Mutating an antibody Fv against a ribonuclease P protein

The target is the ribonuclease P protein component from a Bacteroidales bacterium: MDFGFPKHEKVCFKKDIDALLESGDVVFRYPLRVLYRNNTGSECHRALFTVPKKSFKRAVVRNLLKRRMREAYRHLKHLLGGEPFCDLMFIYVAKEIKDYGSIFSKMGEILVKIAGSGTKGNDLPAADAAEVL

The starting Fv (H: marks heavy-chain residues and L: light-chain residues, numbered sequentially along each chain; target residues have no prefix): VH: DVQLQESGPSLVKPSQTLSLTCSVTGDSVSDGFWSWIRKFPGNRLEYMGFVFNEERPGYNPSLKSRISITRDTSKNQYYLDLNSVTTEDTATYYCANLDLDYWGQGTLVTVSA VL: DIVLTQSPATLSVTPGNSVSLSCRASQSIDDDLHWYQQKSHESPRLLIKYASTRVSGIPSRFSGSGSGTDFTLSINSVETEDFGMYFCQQSKKTLKTFGGGTKLEIK

Here is the predicted structure of the unmutated complex.
Amino acid sequence: MDFGFPKHEKVCFKKDIDALLESGDVVFRYPLRVLYRNNTGSECHRALFTVPKKSFKRAVVRNLLKRRMREAYRHLKHLLGGEPFCDLMFIYVAKEIKDYGSIFSKMGEILVKIAGSGTKGNDLPAADAAEVL
Amino acid sequence: DVQLQESGPSLVKPSQTLSLTCSVTGDSVSDGFWSWIRKFPGNRLEYMGFVFNEERPGYNPSLKSRISITRDTSKNQYYLDLNSVTTEDTATYYCANLDLDYWGQGTLVTVSA
Amino acid sequence: DIVLTQSPATLSVTPGNSVSLSCRASQSIDDDLHWYQQKSHESPRLLIKYASTRVSGIPSRFSGSGSGTDFTLSINSVETEDFGMYFCQQSKKTLKTFGGGTKLEIK
Repeated sequence: MDFGFPKHEKVCFKKDIDALLESGDVVFRYPLRVLYRNNTGSECHRALFTVPKKSFKRAVVRNLLKRRMREAYRHLKHLLGGEPFCDLMFIYVAKEIKDYGSIFSKMGEILVKIAGSGTKGNDLPAADAAEVL
Repeated sequence: DVQLQESGPSLVKPSQTLSLTCSVTGDSVSDGFWSWIRKFPGNRLEYMGFVFNEERPGYNPSLKSRISITRDTSKNQYYLDLNSVTTEDTATYYCANLDLDYWGQGTLVTVSA
Repeated sequence: DIVLTQSPATLSVTPGNSVSLSCRASQSIDDDLHWYQQKSHESPRLLIKYASTRVSGIPSRFSGSGSGTDFTLSINSVETEDFGMYFCQQSKKTLKTFGGGTKLEIK
């Protein structure tokens, strides 16, 4: 329904990032590693996107990859459903530049998996996520 | 290939700080997650924590009051500091990458008076 | 913390026979379970990742199975170089934990 990615849907406080790093759950689907945890104090899901500097020394490339991840998330975040709301850190782990289609596909698999772990009543099968593409 | 090598003292007195270095070749410590693990006498393994993007460590809660994991990207090294050690901190210490598929050879650190 | 309980603690086997090692998680960890071998004076060696995926270079006699809370490492026709410690490890959480280990020894 809403495919925006407004500021209140972004993880930006140090304590929340530290909580993801120390107590988060992990889902890995190459080229994406995702840390997530429930956020009972928020009214929405929140996301953060990271790309390693060593693998991509030029900022324009890092910004391209971040933009691809954000665009995929904007279109697929509805797969997370409602409560419980979570914080998510998306980490790009490939050494090469993956295209939008492959990032989109793996993002869908990840978000379906995360939605399944949050509540059983809101689970979406991986096949439904692929059809959204 | 990624290679990791631990270095530091083999003997530390109680109440002191245990300080170890991991030297990394074949990859950069400036990216990704870089871990410390220890193995106690009796074969129990404990994940101690990691460093991610210079500013963001993640620590085992049981150690959080005493542990610091940092890195120096210019030397391609990362470090373990464990404060206020006791004899219960005697262990073999390993550095490893995030997925724990590349390990250093390990260094035994004995804490005794 | 996710607790991993390995059984048995010690497993005595005659070379050529097959064995199974158990790892049980205190809560579901999906397939985020990995198996390591550690011989005396060596670092841990990754054998199986994500419950069932054998790492390149690991002999085909090693296999892993399970999901959720119950996992098994199987070794068909144990060879003399297989004796040592075996650990399971979970990556469902950023705080990784290990099982207590199973010692595989010659009968």

All structures and mutation effects described here come from computation, and none has been measured in an experiment.

Q: What do H:S30V and H:D31E do together in CDR-H1?

A: The pair is predicted to be damaging, so the starting design remains the parent. H:D31 nestles against P52, K53 and K54 and hydrogen bonds to the backbone from K53 to S55. Glutamate keeps the charge but only grazes P52 and V93, while H:V30 loses the serine's faint contact with K54. The longer acid probably fits the backbone poorly, though the two mutations are not separated.

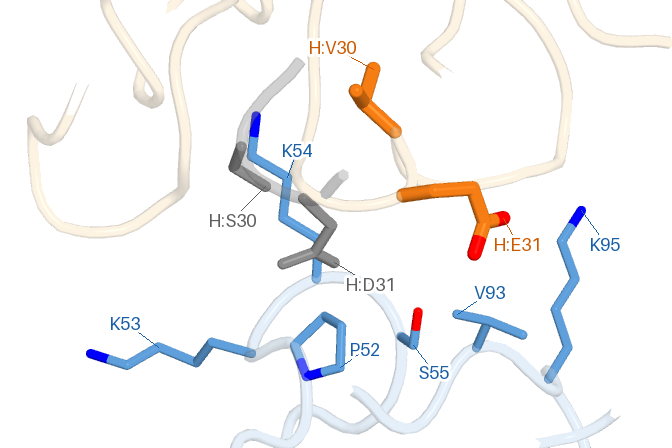
H:D31E and H:S30V near P52, K53, K54 and S55, with old side chains gray, new ones orange and target residues blue. In every panel, a dashed line is a polar contact in that particular model; the text follows the consensus of the predictions, so the two can differ.

Q: How does H:R56L fare in CDR-H2?

A: It underperforms badly in silico and is dropped. The parent's arginine lies against I17 and L21 on a target helix. Leucine might seem suited to those hydrophobic neighbours, but the mutant cannot be placed reliably on the target, so there are no new contacts to explain the loss.

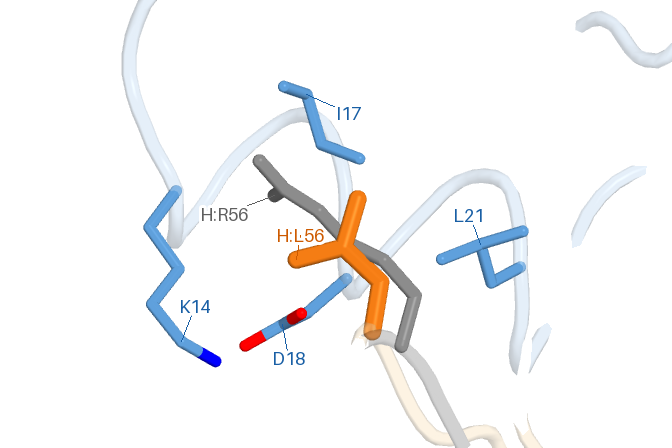
H:R56L with K14, I17, D18 and L21.

Q: What about H:P57G in CDR-H2 combined with L:D30S in CDR-L1?

A: The combination is predicted to be tolerated, without a gain, and the parent stays. H:P57 only brushes L21 and E22, and glycine still brushes L21. L:S30 replaces the aspartate's packing and salt bridge at K113 with a hydrogen bond, which suggests that a neutral polar partner can serve this lysine.

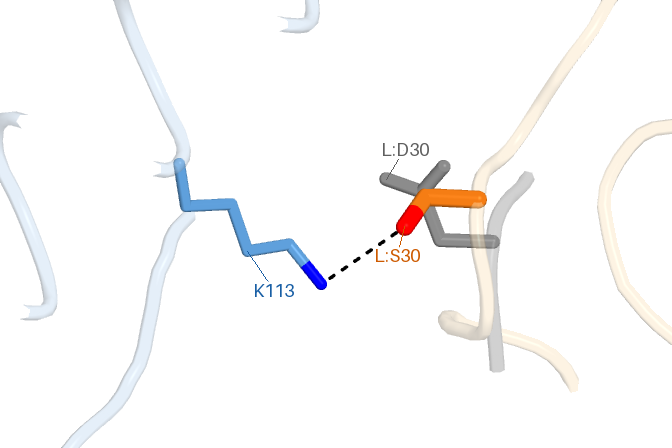
L:D30S beside K113.

Q: What is the effect of H:G58F in CDR-H2?

A: It is predicted to be severely damaging and is discarded. The glycine makes only a glancing contact with E22, and the phenylalanine mutant yields no trustworthy model of the complex. The ring may crowd the helix or disturb the loop, but both ideas are conjecture.

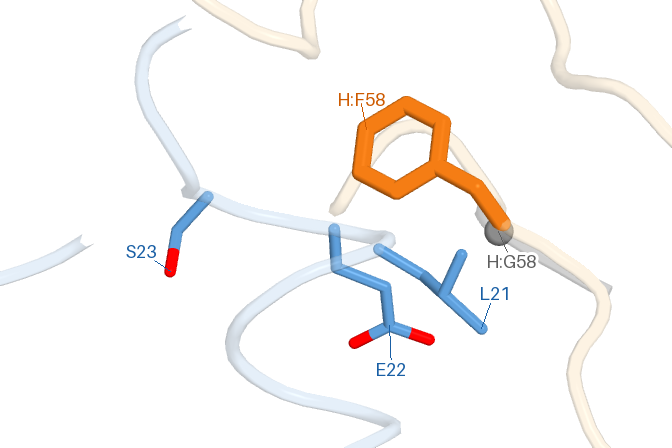
H:G58F laid onto the parent's pose, near L21, E22 and S23.

Q: What happens with L:T94V in CDR-L3?

A: This mutant outperforms the parent in silico and takes its place. Threonine hydrogen bonds to the backbone of L21, E22 and G24 while resting against L21, G24, V26 and L35. Valine, similar in shape but lacking the hydroxyl, keeps the main-chain hydrogen bond to G24 and the contacts with G24, V26 and L35. A nonpolar side chain plausibly suits this largely hydrophobic spot between helix and sheet.

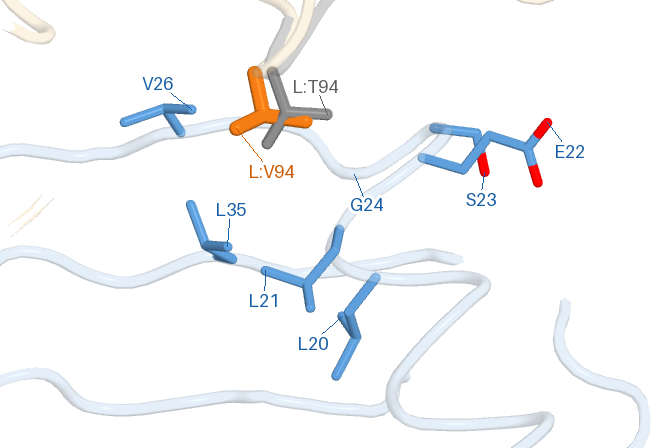
L:T94V among L21, E22, G24, V26 and L35.

Q: How do H:D27A in CDR-H1 and L:V94Q perform together?

A: They underperform by a wide margin in silico, and neither is kept. Alanine removes the H:D27 salt bridge to K95. Glutamine preserves the main-chain bond to G24, but of valine's packing partners only L35 remains. L:K96 also ends up near R33, positive against positive. Any of these changes could contribute.

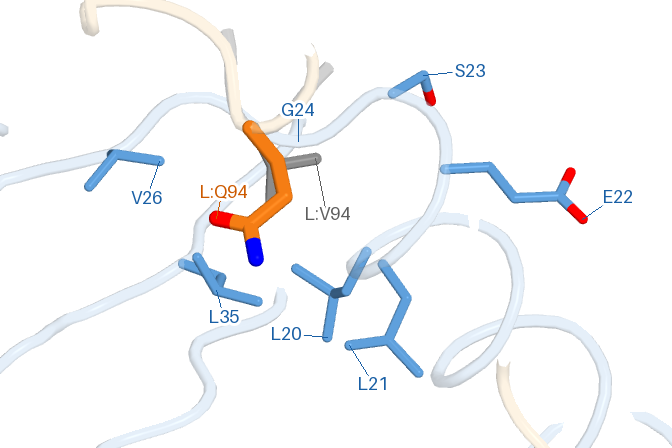
L:V94Q with G24, V26 and L35.

Q: What does H:R56L do now that the parent carries L:V94?

A: Here it is predicted to be tolerated, though it brings no advantage and is not adopted. Leucine lies against I17 and L21 just as arginine does, suggesting that hydrocarbon contact is much of this position's job. The same mutation was heavily penalized with L:T94, so a verdict from one background need not transfer to another.

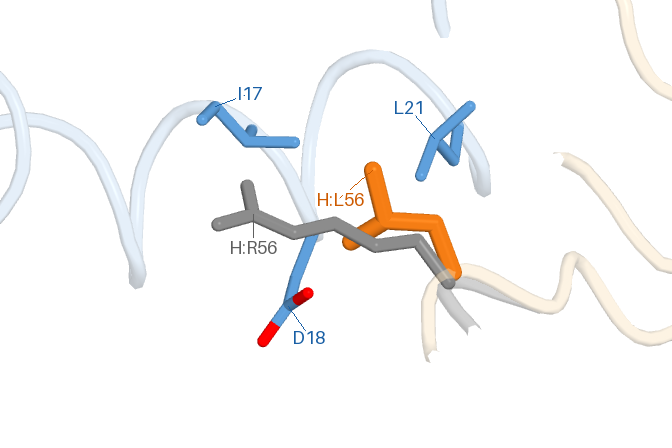
H:R56L beside I17, D18 and L21.

Q: Does H:F52Y in CDR-H2 change anything?

A: The mutant comes out level in silico, so H:F52 stays. Phenylalanine leans on I91, whereas tyrosine meets L21 and M89, and H:F33 picks up contact with L21. Either ring seems able to cover part of this hydrophobic surface, with no evident benefit from the hydroxyl.

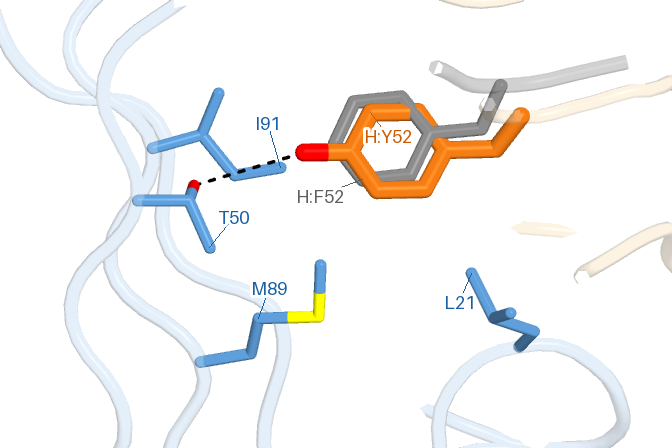
H:F52Y with L21, T50, M89 and I91.

Q: What comes of pairing H:D27H with L:V94E?

A: The predicted effect is very damaging, and the parent is retained. H:D27 had formed a salt bridge with K95, and L:V94 had sat against G24, V26 and L35, but no dependable arrangement emerges for the mutant. Burying a carboxylate among those nonpolar groups would likely be costly, although losing the acid at H:27 may also matter.

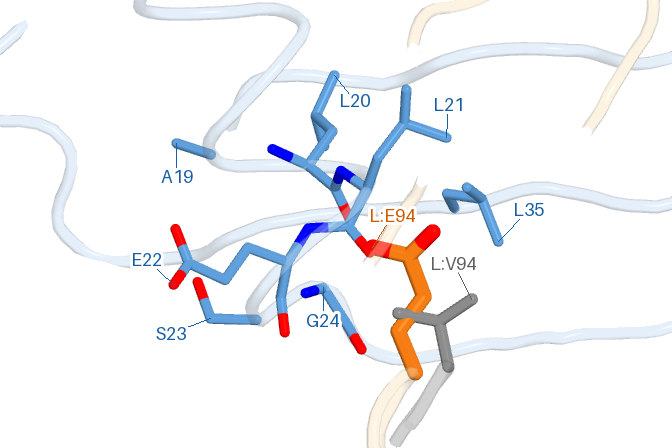
L:V94E laid onto the parent's pose, near L21, E22, G24 and L35.

Q: How does CDR-H2 respond to H:F50W plus H:E54V?

A: The mutant underperforms in silico and is set aside. Tryptophan touches L21 as phenylalanine did, finding no new partner. Valine gives up the H:E54 salt bridge to K53, and H:D31 loses its hydrogen bond to S55. The bulkier ring, the missing acid or both could be responsible.

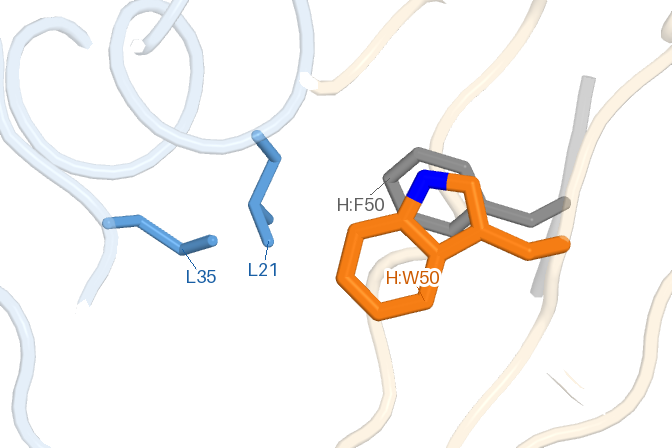
H:F50W next to L21 and L35.

Q: And H:V29I in CDR-H1 with H:E54D in CDR-H2?

A: This pair is predicted to be advantageous, and both mutations enter the parent. Neither new side chain holds a stable contact with the target, and the salt bridge from H:54 to K53 disappears. The gains are along CDR-H1: H:D27 switches its salt bridge from K95 to K54, and H:S28 settles against K54 with a backbone hydrogen bond. Meanwhile H:S30 loses its packing with K54, and H:D31 its bond to the S55 backbone. An indirect reseating of the loop may explain the benefit, which cannot be assigned to either mutation alone.

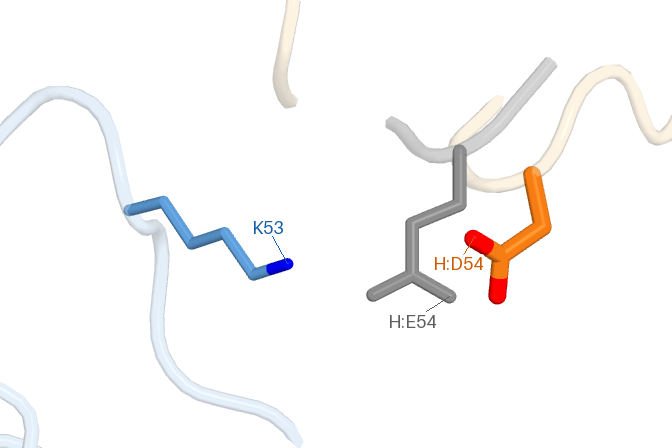
H:E54D near K53.

Q: What follows from H:F33V in CDR-H1 and L:D32Y in CDR-L1?

A: Together they are predicted to be strongly damaging and are not carried forward. L:Y32 reaches V27 and hydrogen bonds to R29 and the F28 backbone, where aspartate had only skimmed V26. H:K64 also gains packing with E22. However, H:V33 loses the ring's contacts with L21 and I91, and both H:S28 and H:D31 lose backbone hydrogen bonds to K54. The new contacts apparently fail to make up for those lost.

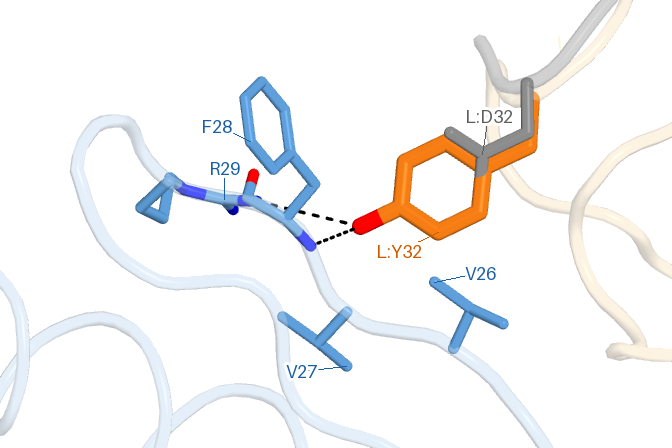
L:D32Y alongside V26, V27, F28 and R29.

Q: What does H:L100E do in CDR-H3?

A: It outperforms in silico and becomes the new parent. Neither leucine nor glutamate steadily touches the target. Next door, H:D99 now rests against R33 while H:L98 no longer does, and packing is lost between H:D31 and K53 and between H:F33 and I91. Extra negative charge may suit this basic target, but the contacts do not clearly explain the gain.

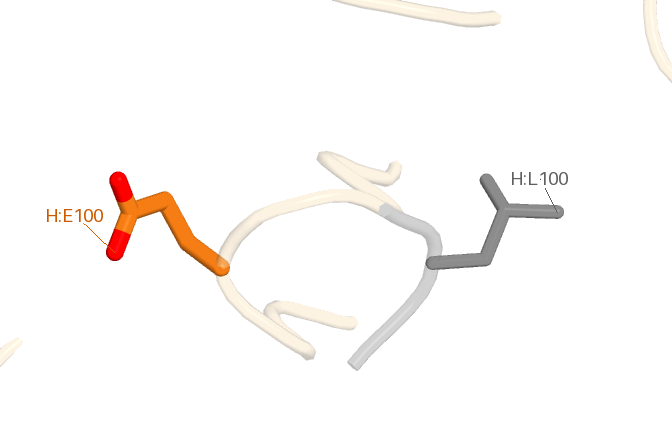
H:L100E, with the previous binder laid onto the new pose and no target residue close enough to draw.

Q: How do H:G58L and L:V94N fare as a pair?

A: They underperform sharply in silico, leaving the parent in place. Asparagine hydrogen bonds to R33 and the L21 backbone, but forfeits valine's fit against L21, G24, V26 and L35 and its main-chain bond to G24. H:L58 meets E22, H:F33 meets R33, and salt bridges form from H:D27 to K95 and from L:D31 to K113. Against that, H:F50 leaves L21 and CDR-H1 loses backbone bonds to K54. The interface seems to shift, and either mutation could be the cause.

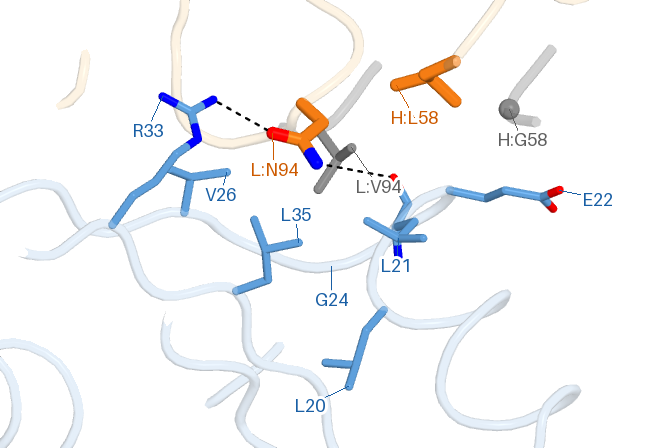
L:V94N and H:G58L with L21, E22, G24, V26, R33 and L35.

Q: What if L:V94T restores the original threonine?

A: The reversion is predicted to be neutral, and valine stays. Threonine keeps the L21 contact and main-chain bond to G24, trading the other packing for hydrogen bonds to the L20 and G24 backbone. H:F33 also regains I91. Valine's earlier edge thus appears to depend on background, and the compact, branched shape the two share may matter more.

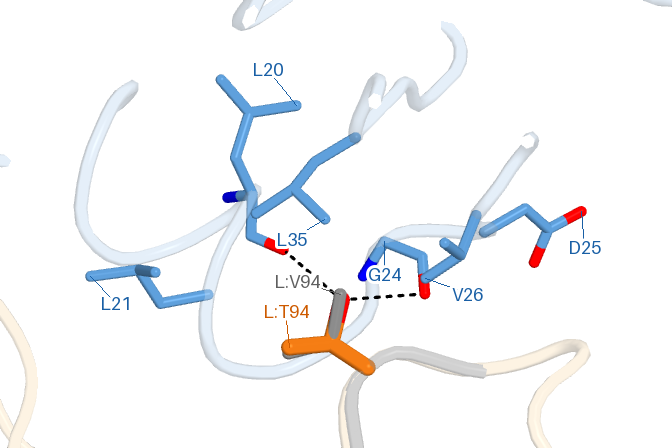
L:V94T among L20, L21, G24, V26 and L35.

Q: How does H:F50M compare with the parent?

A: It performs about equally in silico and is not taken up. Methionine contacts L21 as the ring did, while H:F33 moves from L21 to L35 and I91. A flexible hydrophobic side chain seems sufficient here.

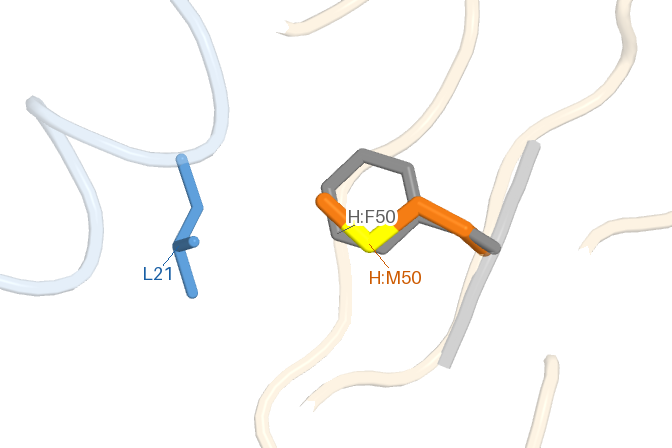
H:F50M beside L21.

Q: What is the result of H:S30D in CDR-H1?

A: It is predicted to be tolerated, with nothing gained, so serine remains. H:S30 only grazes K54, and aspartate finds no lasting partner despite that nearby positive charge. H:D31 also loses a backbone hydrogen bond to K54. Placing an acid near a lysine does not guarantee a salt bridge.

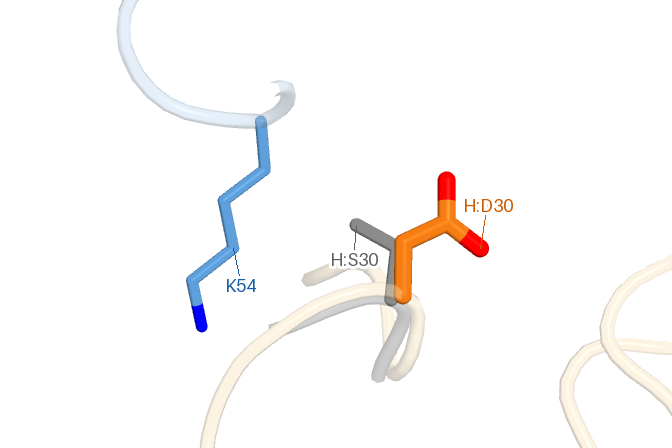
H:S30D near K54.

The best design overall carries H:V29I, H:E54D, H:L100E and L:T94V, and it far outperforms the starting Fv in silico, with a confidently modelled interface.

Its sequence is: VH: DVQLQESGPSLVKPSQTLSLTCSVTGDSISDGFWSWIRKFPGNRLEYMGFVFNDERPGYNPSLKSRISITRDTSKNQYYLDLNSVTTEDTATYYCANLDEDYWGQGTLVTVSA VL: DIVLTQSPATLSVTPGNSVSLSCRASQSIDDDLHWYQQKSHESPRLLIKYASTRVSGIPSRFSGSGSGTDFTLSINSVETEDFGMYFCQQSKKVLKTFGGGTKLEIK

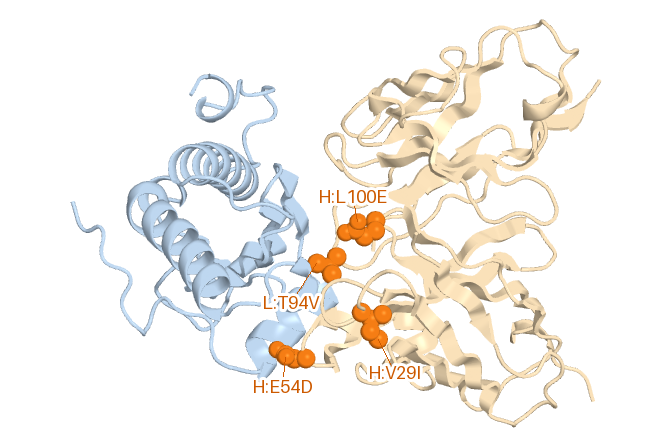
The final complex, with the target pale blue, the binder pale orange and side chains that differ from the start as orange spheres.

The predictions favor a binder that covers the hydrophobic surface around L21, extending to I17, V26, L35, M89 and I91. At L:94 they favor a compact, branched residue, valine or in some backgrounds threonine, with its main chain bonded to G24. H:F33, H:F50, H:F52 and H:R56 complete the cover. Methionine is tolerated at H:50 and tyrosine at H:52, while leucine at H:56 depends on the background.

Around that patch, the favored design meets target charges with their opposites: H:D27 with K54, H:D99 with R33, L:D30 with K113, H:K64 with E22 and L:K93 with D25. Backbone hydrogen bonds tie H:S28 and the short acid H:D31 to the K53–K54 segment, and L:K92 to V26. Positions without steady contact deserve attention too, since H:E100 and the pairing of H:I29 with H:D54 both improve the prediction.

The models argue against a bulky residue at H:58 and against glutamine, glutamate or asparagine at L:94. They also caution against shrinking H:F33, lengthening H:D31, removing the acid at H:27, or combining H:W50 with H:V54. Apart from H:G58F, these warnings come from double mutants, so the blame on any single mutation remains an inference.